Researcher: An isoleucine on a strand of the target offers an antibody both its backbone and its side chain. The target is a DUF2922 domain-containing protein from Turicibacter: MEETYTLTCKFKDTENKTRSIEINNPTEDLSDDKILDFMNYVIDSEVLVLNELQPDLKYASIAGACLTTKRVEEITLV

The starting binder is an antibody Fv, numbered sequentially along each chain: VH: QVQLVQSGAEVKKPGASVKVSCKASGYGSKYIDMHWVRQAPGQGLEWMGYIIMKYGIAKYNEKFKGKATMTSDTSASTAYMELSSLRSDDTAVYYCARIGFGFDYGLAYWGQGTTVTVSS VL: DIVMTQSPSTLSASVGDRVTITCKASQSISNYLAWYQQKPGKAPKLLISDASSLASGVPSRFSGSGSGTEFTLTISSLQPDDFATYFCQQDYSGLWTFGQGTKLEIK

Computed backbone of the complex, before any changes:
Amino acid sequence: MEETYTLTCKFKDTENKTRSIEINNPTEDLSDDKILDFMNYVIDSEVLVLNELQPDLKYASIAGACLTTKRVEEITLV
Amino acid sequence: QVQLVQSGAEVKKPGASVKVSCKASGYGSKYIDMHWVRQAPGQGLEWMGYIIMKYGIAKYNEKFKGKATMTSDTSASTAYMELSSLRSDDTAVYYCARIGFGFDYGLAYWGQGTTVTVSS
Amino acid sequence: DIVMTQSPSTLSASVGDRVTITCKASQSISNYLAWYQQKPGKAPKLLISDASSLASGVPSRFSGSGSGTEFTLTISSLQPDDFATYFCQQDYSGLWTFGQGTKLEIK
């Protein structure tokens, strides 16, 4: 049985367009507070560049987050 | 847990202005857009627009441009909406609201509402 | 503007009834449709987002369906707490609009 996790963090940018950051297999102790801390940090720090040719285009607000779990179980036919 | 607390009821005369506040509390709520929705007595809900808290960038429903001015104080997690040149038909309950987390993209969190009454 | 039209405007029903409220959009809005419940003197409460996703803490007797231009909210077995006004709302366009509301009254 294999289990993988994807955290999708959704933002709006300064032009009101939806932007997503996906994190594969985030830490086990993921909580709403920790997700919010990360998303606030992205906005606060401005360290992530959306478009190098548009330096004023920035992550501006939080639009949501979800955690997707994928579980794969092989069926044994013997 | 997000909570939205609005300023108290206001009674105003025609021609006056009013400024309604909405303070967000709860961990990590700093950069969530604030929406404003109005409801006139006995009427339905009208979306007025929202403000991007960090940059003070507001998107208005065209119906309320010139009537409403949205501002923010991100360090206080507080949004403001000022209504100018009040008329009797501006009498309504004004709500602030925010989206929820996950795939719940609807307005999951609402303030208690601020009643603005405009009477001569 | 995308006009959201609800039907019926008023619905009378008894506890235990199955009720259905319809919302029509003036153009396709995909599945970007939310449903809200509002009781007198209270703020609206989110019930359904994305046409069919039940909001946290909402009883499973509530369900939503539809896509494109026609959407339904169904309450499978009406409870006393469910007598309220219901609004649909689209968030497909940059100008969000609500339906005019459906008042659900006790028969």
């Amino acid at each position: 049985m294999e289990e993988t996790y994807t955290l999708t963090c959704k933002f709006k940018d300064t032009e009101n367009k939806t932007r997503s950051i996906e994190i594969n297999n985030p830490t086990e102790d993921l909580s709403d507070d920790k997700i919010l801390d990360f998303m606030n940090y992205v906005i606060d720090s401005e360290v992530l560049v959306l478009n190098e040719l548009q330096p004023d285009l920035k992550y501006a607000s939080i639009a949501g987050a979800c955690l997707t779990t994928k579980r794969v179980e092989e069926i044994t036919l013997v | 847990q997000v909570q939205l607390v609005q300023s108290g009821a206001e009674v105003k005369k025609p021609g006056a202005s009013v400024k309604v506040s909405c303070k967000a509390s709860g961990y990590g709520s700093k950069y969530i857009d604030m929406h404003w929705v109005r409801q006139a007595p006995g009427q339905g809900l009208e979306w007025m627009g929202y403000i991007i808290m960090k940059y003070g960038i507001a998107k208005y429903n065209e119906k309320f441009k010139g009537k409403a001015t949205m501002t923010s104080d991100t360090s206080a997690s507080t949004a403001y909406m000022e209504l100018s040149s009040l008329r009797s038909d501006d009498t309504a309950v004004y709500y602030c609201a925010r989206i929820g987390f996950g795939f719940d993209y609807g307005l999951a969190y609402w303030g208690q509402g601020t009643t603005v009454t405009v009477s001569s | 503007d995308i006009v959201m039209t609800q039907s019926p405007s008023t619905l009378s029903a008894s506890v235990g009834d199955r009720v259905t409220i319809t919302c029509k959009a003036s153009q396709s809005i995909s599945n970007y449709l939310a449903w809200y419940q509002q009781k007198p003197g209270k703020a609206p409460k989110l019930l359904i987002s994305d046409a069919s996703s039940l909001a946290s803490g909402v009883p499973s007797r509530f369900s939503g369906s539809g896509s494109g231009t026609e959407f339904t909210l169904t309450i499978s077995s009406l409870q006393p707490d469910d007598f309220a006004t219901y609004f649909c709302q689209q968030d497909y366009s940059g100008l969000w609009t609500f339906g005019q509301g459906t008042k659900l009254e006790i028969k």

Modeller: That residue is target Ile62. Heavy Tyr31 pairs with its backbone, and heavy Ile32 rests against it. All structures and binding effects here are computed, and only experiments could confirm them.

Researcher: If I introduce heavy Tyr31Arg/Ile57Thr, does binding go down?

Modeller: Yes, predicted binding drops sharply. Besides pairing with target Ile62, heavy Tyr31 lies against target Asn40, Ile43 and Asp44 and hydrogen-bonds to Asp44. Heavy Ile57 only grazes target Thr14. The tyrosine is the likelier loss, though the variant cannot be placed reliably.

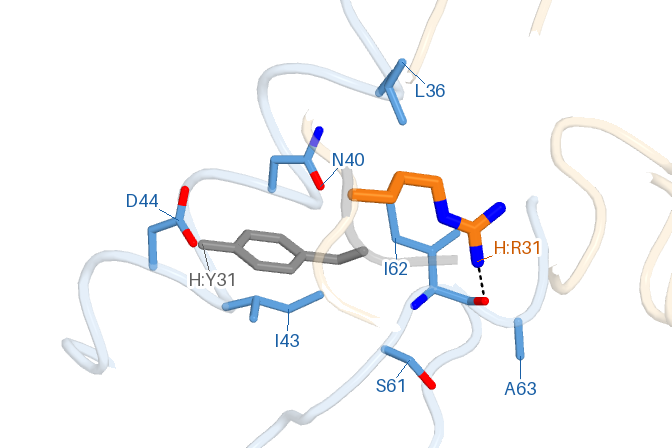
Heavy Tyr31Arg, old side chain gray and new orange, beside target Asn40, Asp44 and Ile62 in blue. Throughout, dashed lines are the polar contacts of just the one model drawn; some don't hold up in repeat predictions, and the text doesn't count them.

Researcher: True or false: relative to the running best, heavy Tyr27Phe/Tyr31Phe would favor binding.

Modeller: False; it is predicted to disfavor binding strongly. Heavy Tyr27 hydrogen-bonds to target Asp37, as heavy Tyr31 does to target Asp44. Phenylalanine has no hydroxyl to offer either acid, which may matter, but the new arrangement is uncertain.

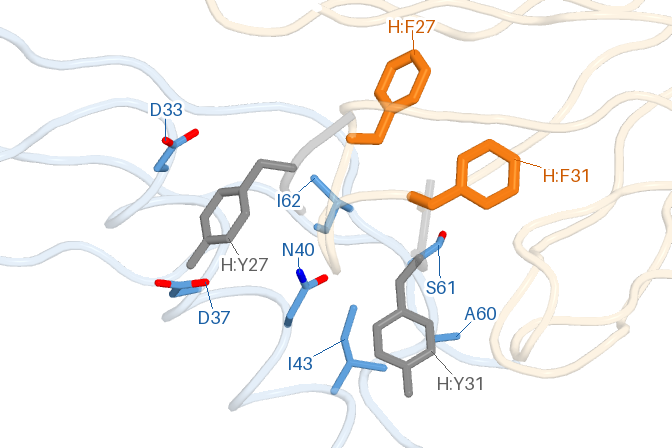
Heavy Tyr27Phe/Tyr31Phe overlaid on the earlier pose, near target Asp37, Asn40 and Ile43.

Researcher: I'm worried heavy Tyr55Ala/Phe103Glu might wreck binding. Should I be?

Modeller: Yes, binding is predicted to worsen. Heavy Tyr55 covers target Thr14, Lys58 and Ala60 and hydrogen-bonds to Glu46, while heavy Phe103 meets target Cys66. Removing both rings probably costs packing, although no dependable structure shows it.

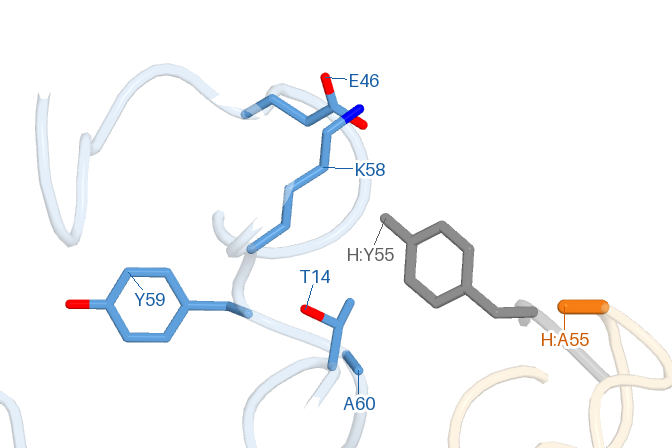
Heavy Tyr55Ala beside target Thr14, Glu46 and Lys58.

Researcher: Say whether heavy Lys54Tyr hurts or helps.

Modeller: It hurts predicted binding. Heavy Lys54 forms a salt bridge with target Glu46 and a hydrogen bond to the backbone of target Ile43. The tyrosine's placement is unclear, but a neutral ring cannot replace that charge pairing.

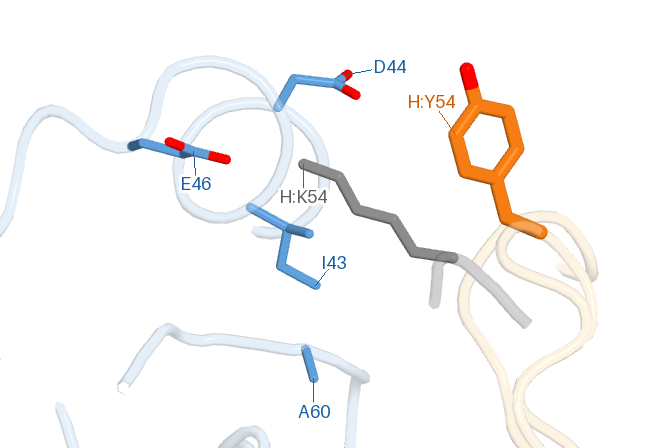
Heavy Lys54Tyr near target Ile43, Asp44 and Glu46.

Researcher: Does binding fall with heavy Tyr31Gly/Lys54Asn?

Modeller: Yes, it is predicted to fall a long way. Glycine has no side chain to lay against the target helix, and asparagine has no charge for target Glu46. Either could contribute, and the modelled complex is too uncertain to say more.

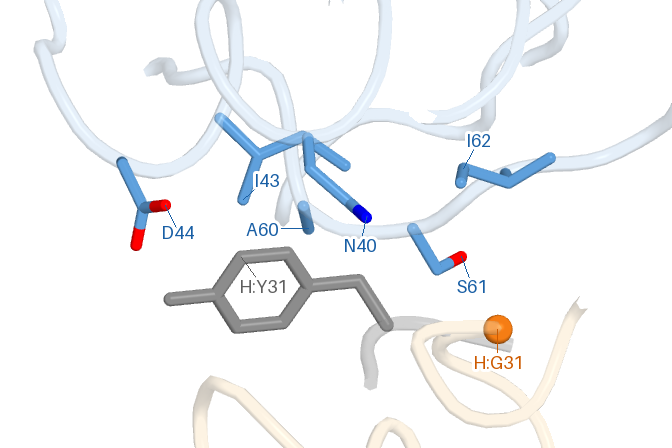
Heavy Tyr31Gly overlaid on the earlier pose, near target Asn40, Ile43 and Asp44.

Researcher: True or false: light Gly94Ala would favor binding.

Modeller: False; predicted binding is about the same. Neither residue keeps a lasting contact with the target, so the extra methyl has little to act on. Heavy Phe101 picks up target Ile62 without evident benefit. The starting design remains the running best.

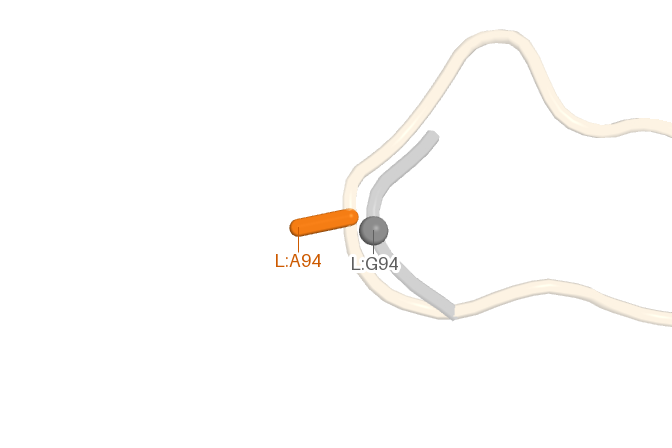
Light Gly94Ala, with no target residue close enough to draw.

Researcher: Should I worry about heavy Gly28Asn/Tyr55Lys?

Modeller: Yes, binding is expected to weaken. Heavy Gly28 skims target Leu36, Asn40 and Ile62, where a side chain might crowd. Lysine at heavy 55 removes a ring and could bring positive charge near target Lys58. Both ideas are tentative without a trustworthy structure.

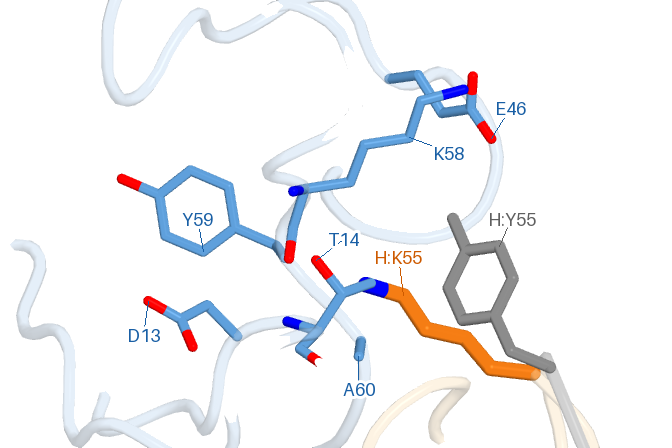
Heavy Tyr55Lys overlaid on the earlier pose, near target Thr14, Glu46 and Lys58.

Researcher: Does heavy Ile52Asn hurt or help?

Modeller: It helps predicted binding and joins the running best. Isoleucine simply rests on target Ala60. Asparagine keeps that contact and hydrogen-bonds to the Ala60 backbone, so its amide probably satisfies a polar group that a hydrocarbon cannot. Nearby, heavy Lys54 gains a hydrogen bond to the backbone of target Asp44.

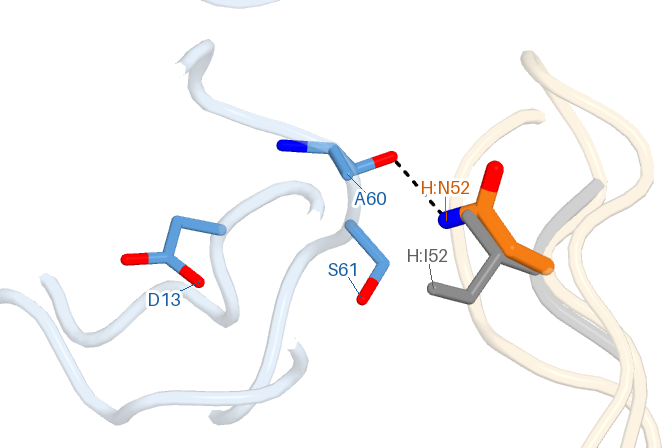
Heavy Ile52Asn beside target Asp13, Ala60 and Ser61.

Researcher: If I now add heavy Tyr31Pro/Ile99Val, does binding go down?

Modeller: Yes, the predicted drop is large. Proline restricts the backbone and lacks an amide hydrogen, so it could disturb the pairing with target Ile62. Valine shortens the side chain that meets target Ala63. No reliable placement emerges to support either explanation.

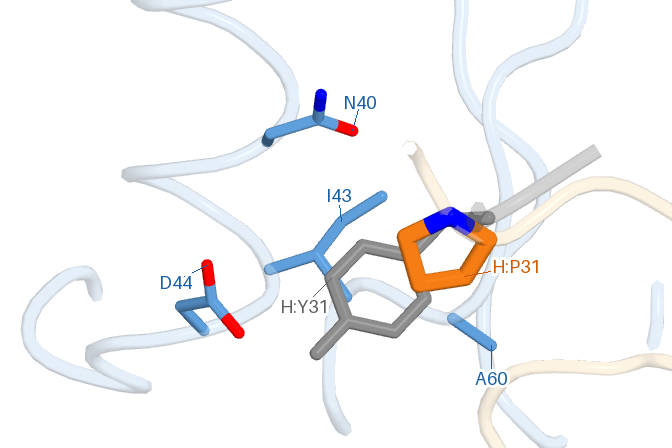
Heavy Tyr31Pro overlaid on the earlier pose, near target Asn40, Ile43 and Asp44.

Researcher: True or false: heavy Tyr31Arg/Gly102Glu would favor binding.

Modeller: False; computed binding is much weaker, and the geometry is unresolved. Heavy Gly102 brushes target Gly64 and Ala65, where glutamate may not fit. Arginine at heavy 31 again accompanies a large loss despite nearby target Asp44, though neither pairing isolates it.

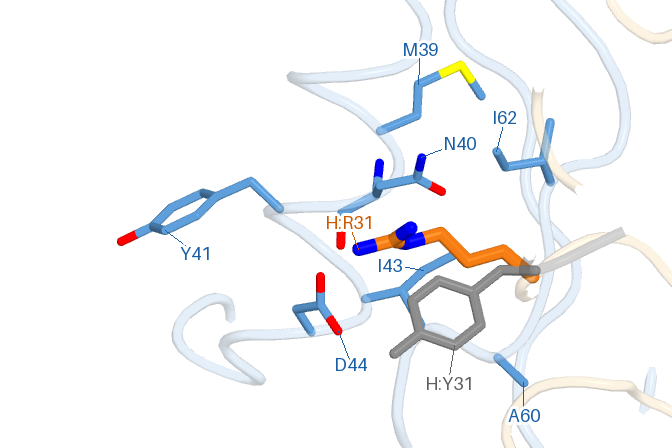
Heavy Tyr31Arg overlaid on the earlier pose, near target Asn40, Asp44 and Ile62.

Researcher: I'm worried heavy Tyr31Thr/Ile32Phe might wreck binding. Should I be?

Modeller: No, it is predicted to enhance binding, and both mutations carry forward. Heavy Thr31 hydrogen-bonds to target Asn40 instead of Asp44, while still touching Ile43 and pairing with the Ile62 backbone. Heavy Phe32 reaches target Leu36 as well as Ile62. Heavy Tyr27 leaves target Asp33 and Asp37 for Leu36. A small polar residue beside a larger hydrophobic one seems to suit this patch, but the credit belongs to the pair.

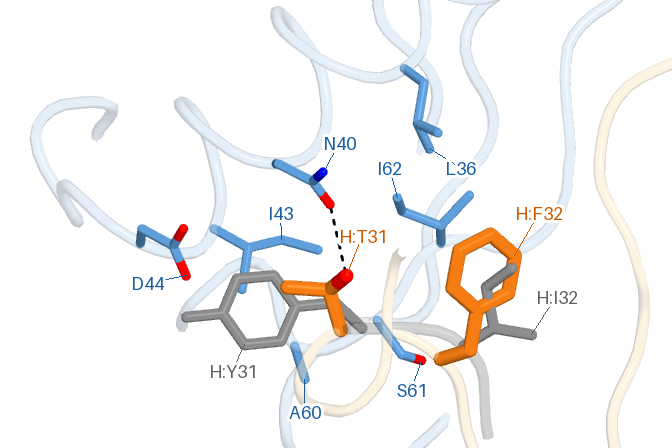
Heavy Tyr31Thr/Ile32Phe beside target Leu36, Asn40 and Ile62.

Researcher: Say whether heavy Phe32Tyr hurts or helps.

Modeller: It hurts modelled binding. The ring still meets target Leu36 and Ile62, but heavy Phe101 loses target Met39, Ile62 and Ala65. The added hydroxyl apparently unsettles this hydrophobic cluster, and a new backbone hydrogen bond between heavy Gly102 and target Ala65 does not compensate.

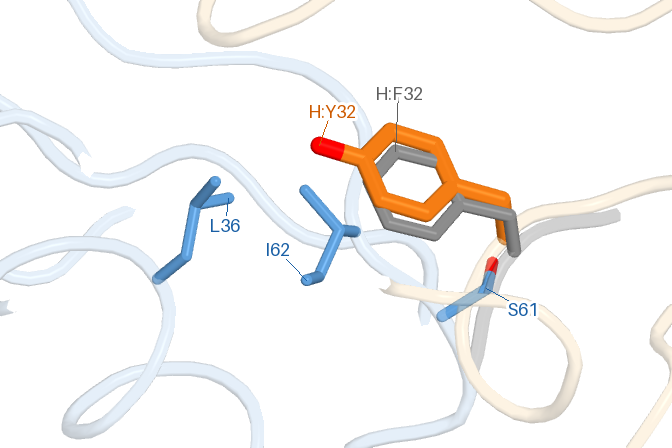
Heavy Phe32Tyr near target Leu36, Ser61 and Ile62.

Researcher: With heavy Tyr55Glu/Tyr105Asn, does binding go down?

Modeller: Yes, it is predicted to drop steeply. Heavy Glu55 keeps target Thr14 but loses Lys58 and Ala60, and its charge sits close to target Glu46, which probably repels it. Heavy Asn105 also loses the tyrosine's hydrogen bond to the target Ala65 backbone, and heavy Lys54 releases the target Asp44 backbone.

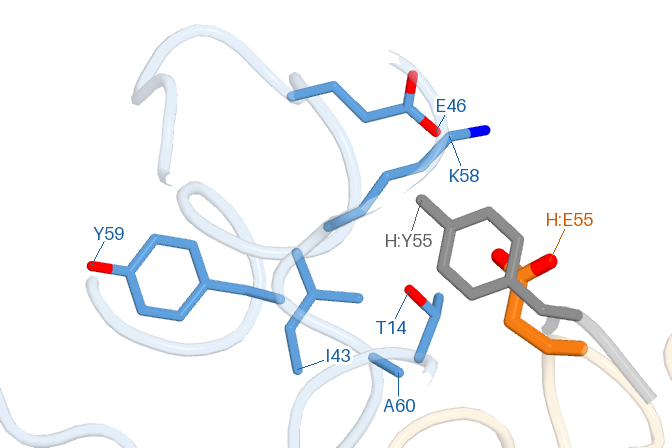
Heavy Tyr55Glu beside target Thr14, Glu46 and Lys58.

Researcher: True or false: heavy Phe32Tyr/Asn52Ala would favor binding.

Modeller: False; predicted binding is far worse. Heavy Ala52 loses the hydrogen bond to target Ala60 and scarcely reaches it. Heavy Tyr32 loses target Leu36, and heavy Phe101 loses target Ile62. This step costs more than heavy Phe32Tyr alone, which supports a role for the asparagine.

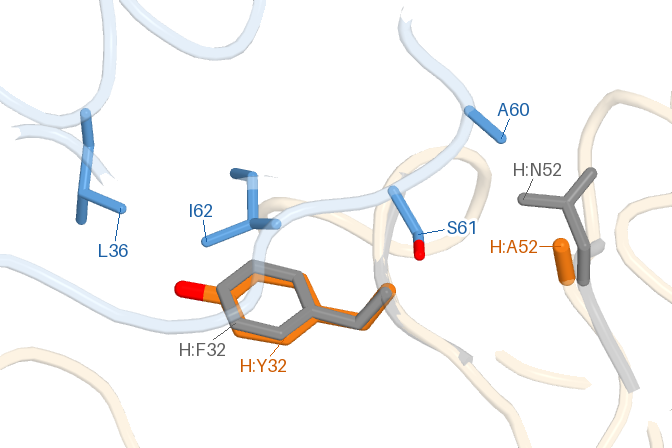
Heavy Phe32Tyr/Asn52Ala near target Leu36, Ala60 and Ile62.

Researcher: Is heavy Ile57Tyr/Phe101Asp cause for worry?

Modeller: Yes, binding is predicted to worsen greatly. Heavy Phe101 nestles among target Asp32, Ile35, Leu36, Met39, Ile62 and Ala65. Burying a carboxylate in that mostly hydrophobic pocket should be costly. However, the variant has no settled placement, and heavy Ile57Tyr also alters a residue touching target Thr14.

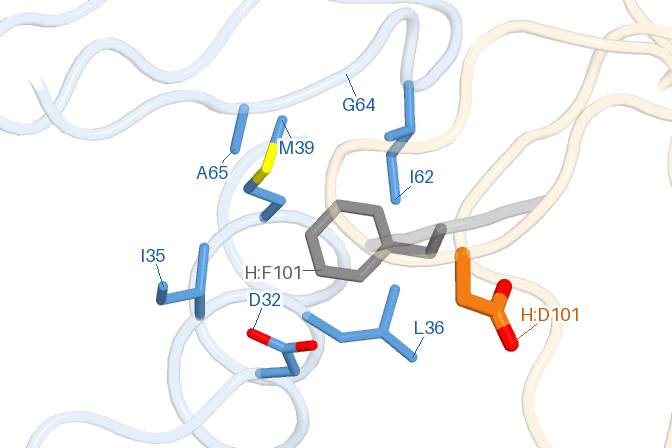
Heavy Phe101Asp overlaid on the earlier pose, near target Ile35, Leu36, Met39 and Ile62.

Researcher: Does heavy Tyr55Phe/Tyr105Glu hurt or help?

Modeller: It helps predicted binding, and both mutations enter the running best. Heavy Phe55 still covers target Thr14, Lys58 and Ala60 without the hydrogen bond to Glu46. Heavy Glu105 gives up the bond to target Ala65 and has no persistent partner. Those local losses do not explain the gain. It may come from the neighbours: heavy Phe101 now pairs with the target Ala65 backbone, and heavy Phe103 reaches target Thr8 and Lys10, although heavy Phe32 loses target Leu36.

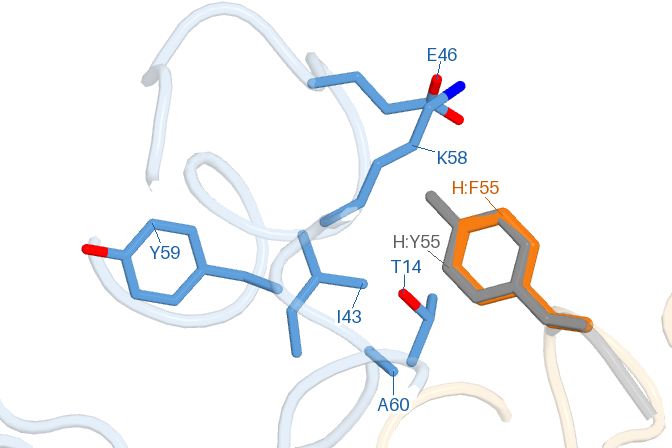
Heavy Tyr55Phe beside target Thr14, Lys58 and Ala60.

Researcher: If I introduce heavy Thr31Tyr/Phe32Tyr, does binding go down?

Modeller: Yes, predicted binding drops. Heavy Tyr31 hydrogen-bonds to target Asp44 in place of Asn40, and heavy Lys30 gains a salt bridge to that aspartate. But heavy Phe101 loses its backbone pairing with target Ala65, and heavy Phe103 loses target Thr8. Heavy Phe32Tyr is unfavorable by itself, so position 31 need not be responsible.

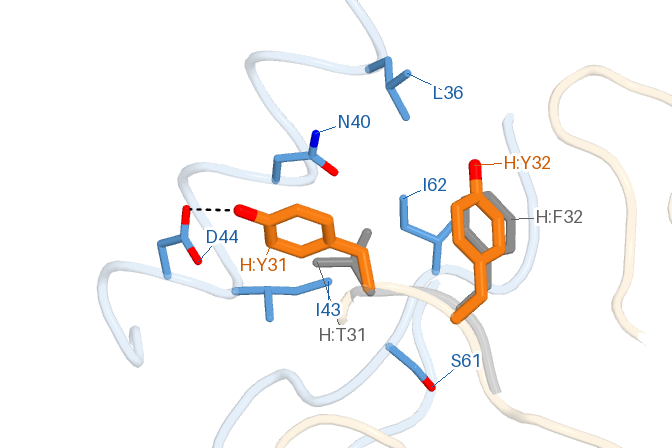
Heavy Thr31Tyr/Phe32Tyr near target Asn40, Asp44 and Ile62.

Researcher: True or false: heavy Asn52Ile/Phe101Ile would favor binding.

Modeller: False; it is expected to disfavor binding strongly. Heavy Ile52 touches target Ala60 without the hydrogen bond. Heavy Ile101 keeps target Leu36 and Ala65 but misses Ile35, Met39 and Ile62, and heavy 101 and 103 both lose their backbone bonds to target Ala65. Isoleucine seems too small for the pocket, though both mutations may contribute.

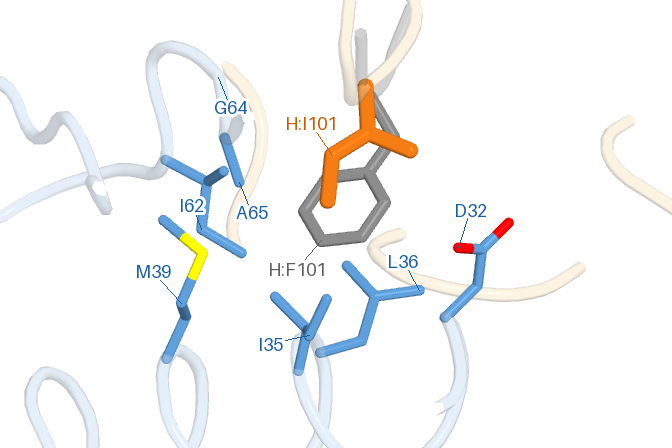
Heavy Phe101Ile among target Ile35, Leu36, Met39 and Ala65.

Researcher: Which design ranks highest overall?

Modeller: The one carrying heavy Tyr31Thr/Ile32Phe/Ile52Asn/Tyr55Phe/Tyr105Glu, with the light chain unchanged. Its interface is confidently modelled, and its predicted binding is far better than the start's: VH: QVQLVQSGAEVKKPGASVKVSCKASGYGSKTFDMHWVRQAPGQGLEWMGYINMKFGIAKYNEKFKGKATMTSDTSASTAYMELSSLRSDDTAVYYCARIGFGFDEGLAYWGQGTTVTVSS VL: DIVMTQSPSTLSASVGDRVTITCKASQSISNYLAWYQQKPGKAPKLLISDASSLASGVPSRFSGSGSGTEFTLTISSLQPDDFATYFCQQDYSGLWTFGQGTKLEIK

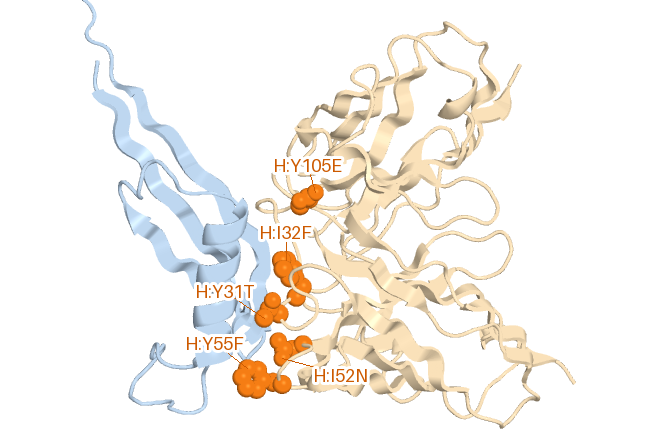
The whole final complex, target pale blue and binder pale orange, with side chains that differ from the start as orange spheres.

Researcher: What does this target want from a binder?

Modeller: The predictions favor heavy-chain loops that hydrogen-bond to the target strand's backbone while covering the hydrophobic surface beside it. Heavy Asn52 offers an amide to target Ala60, heavy 31 pairs with target Ile62, and heavy 101 and 103 pair with target Ala65. Heavy Phe101 fills the pocket around target Ile35, Leu36, Met39 and Ile62, with heavy Thr31 and Phe32 favored together alongside. Around that core, the preferred design has rings at heavy 55 and 103, and a positive heavy Lys54 facing target Glu46.

They argue directly against tyrosine at heavy 32 or 54. From paired mutations, and so less certainly, they also discourage arginine, glycine or proline at heavy 31, alanine at heavy 52, and smaller or charged replacements for the rings at heavy 55, 101 and 103.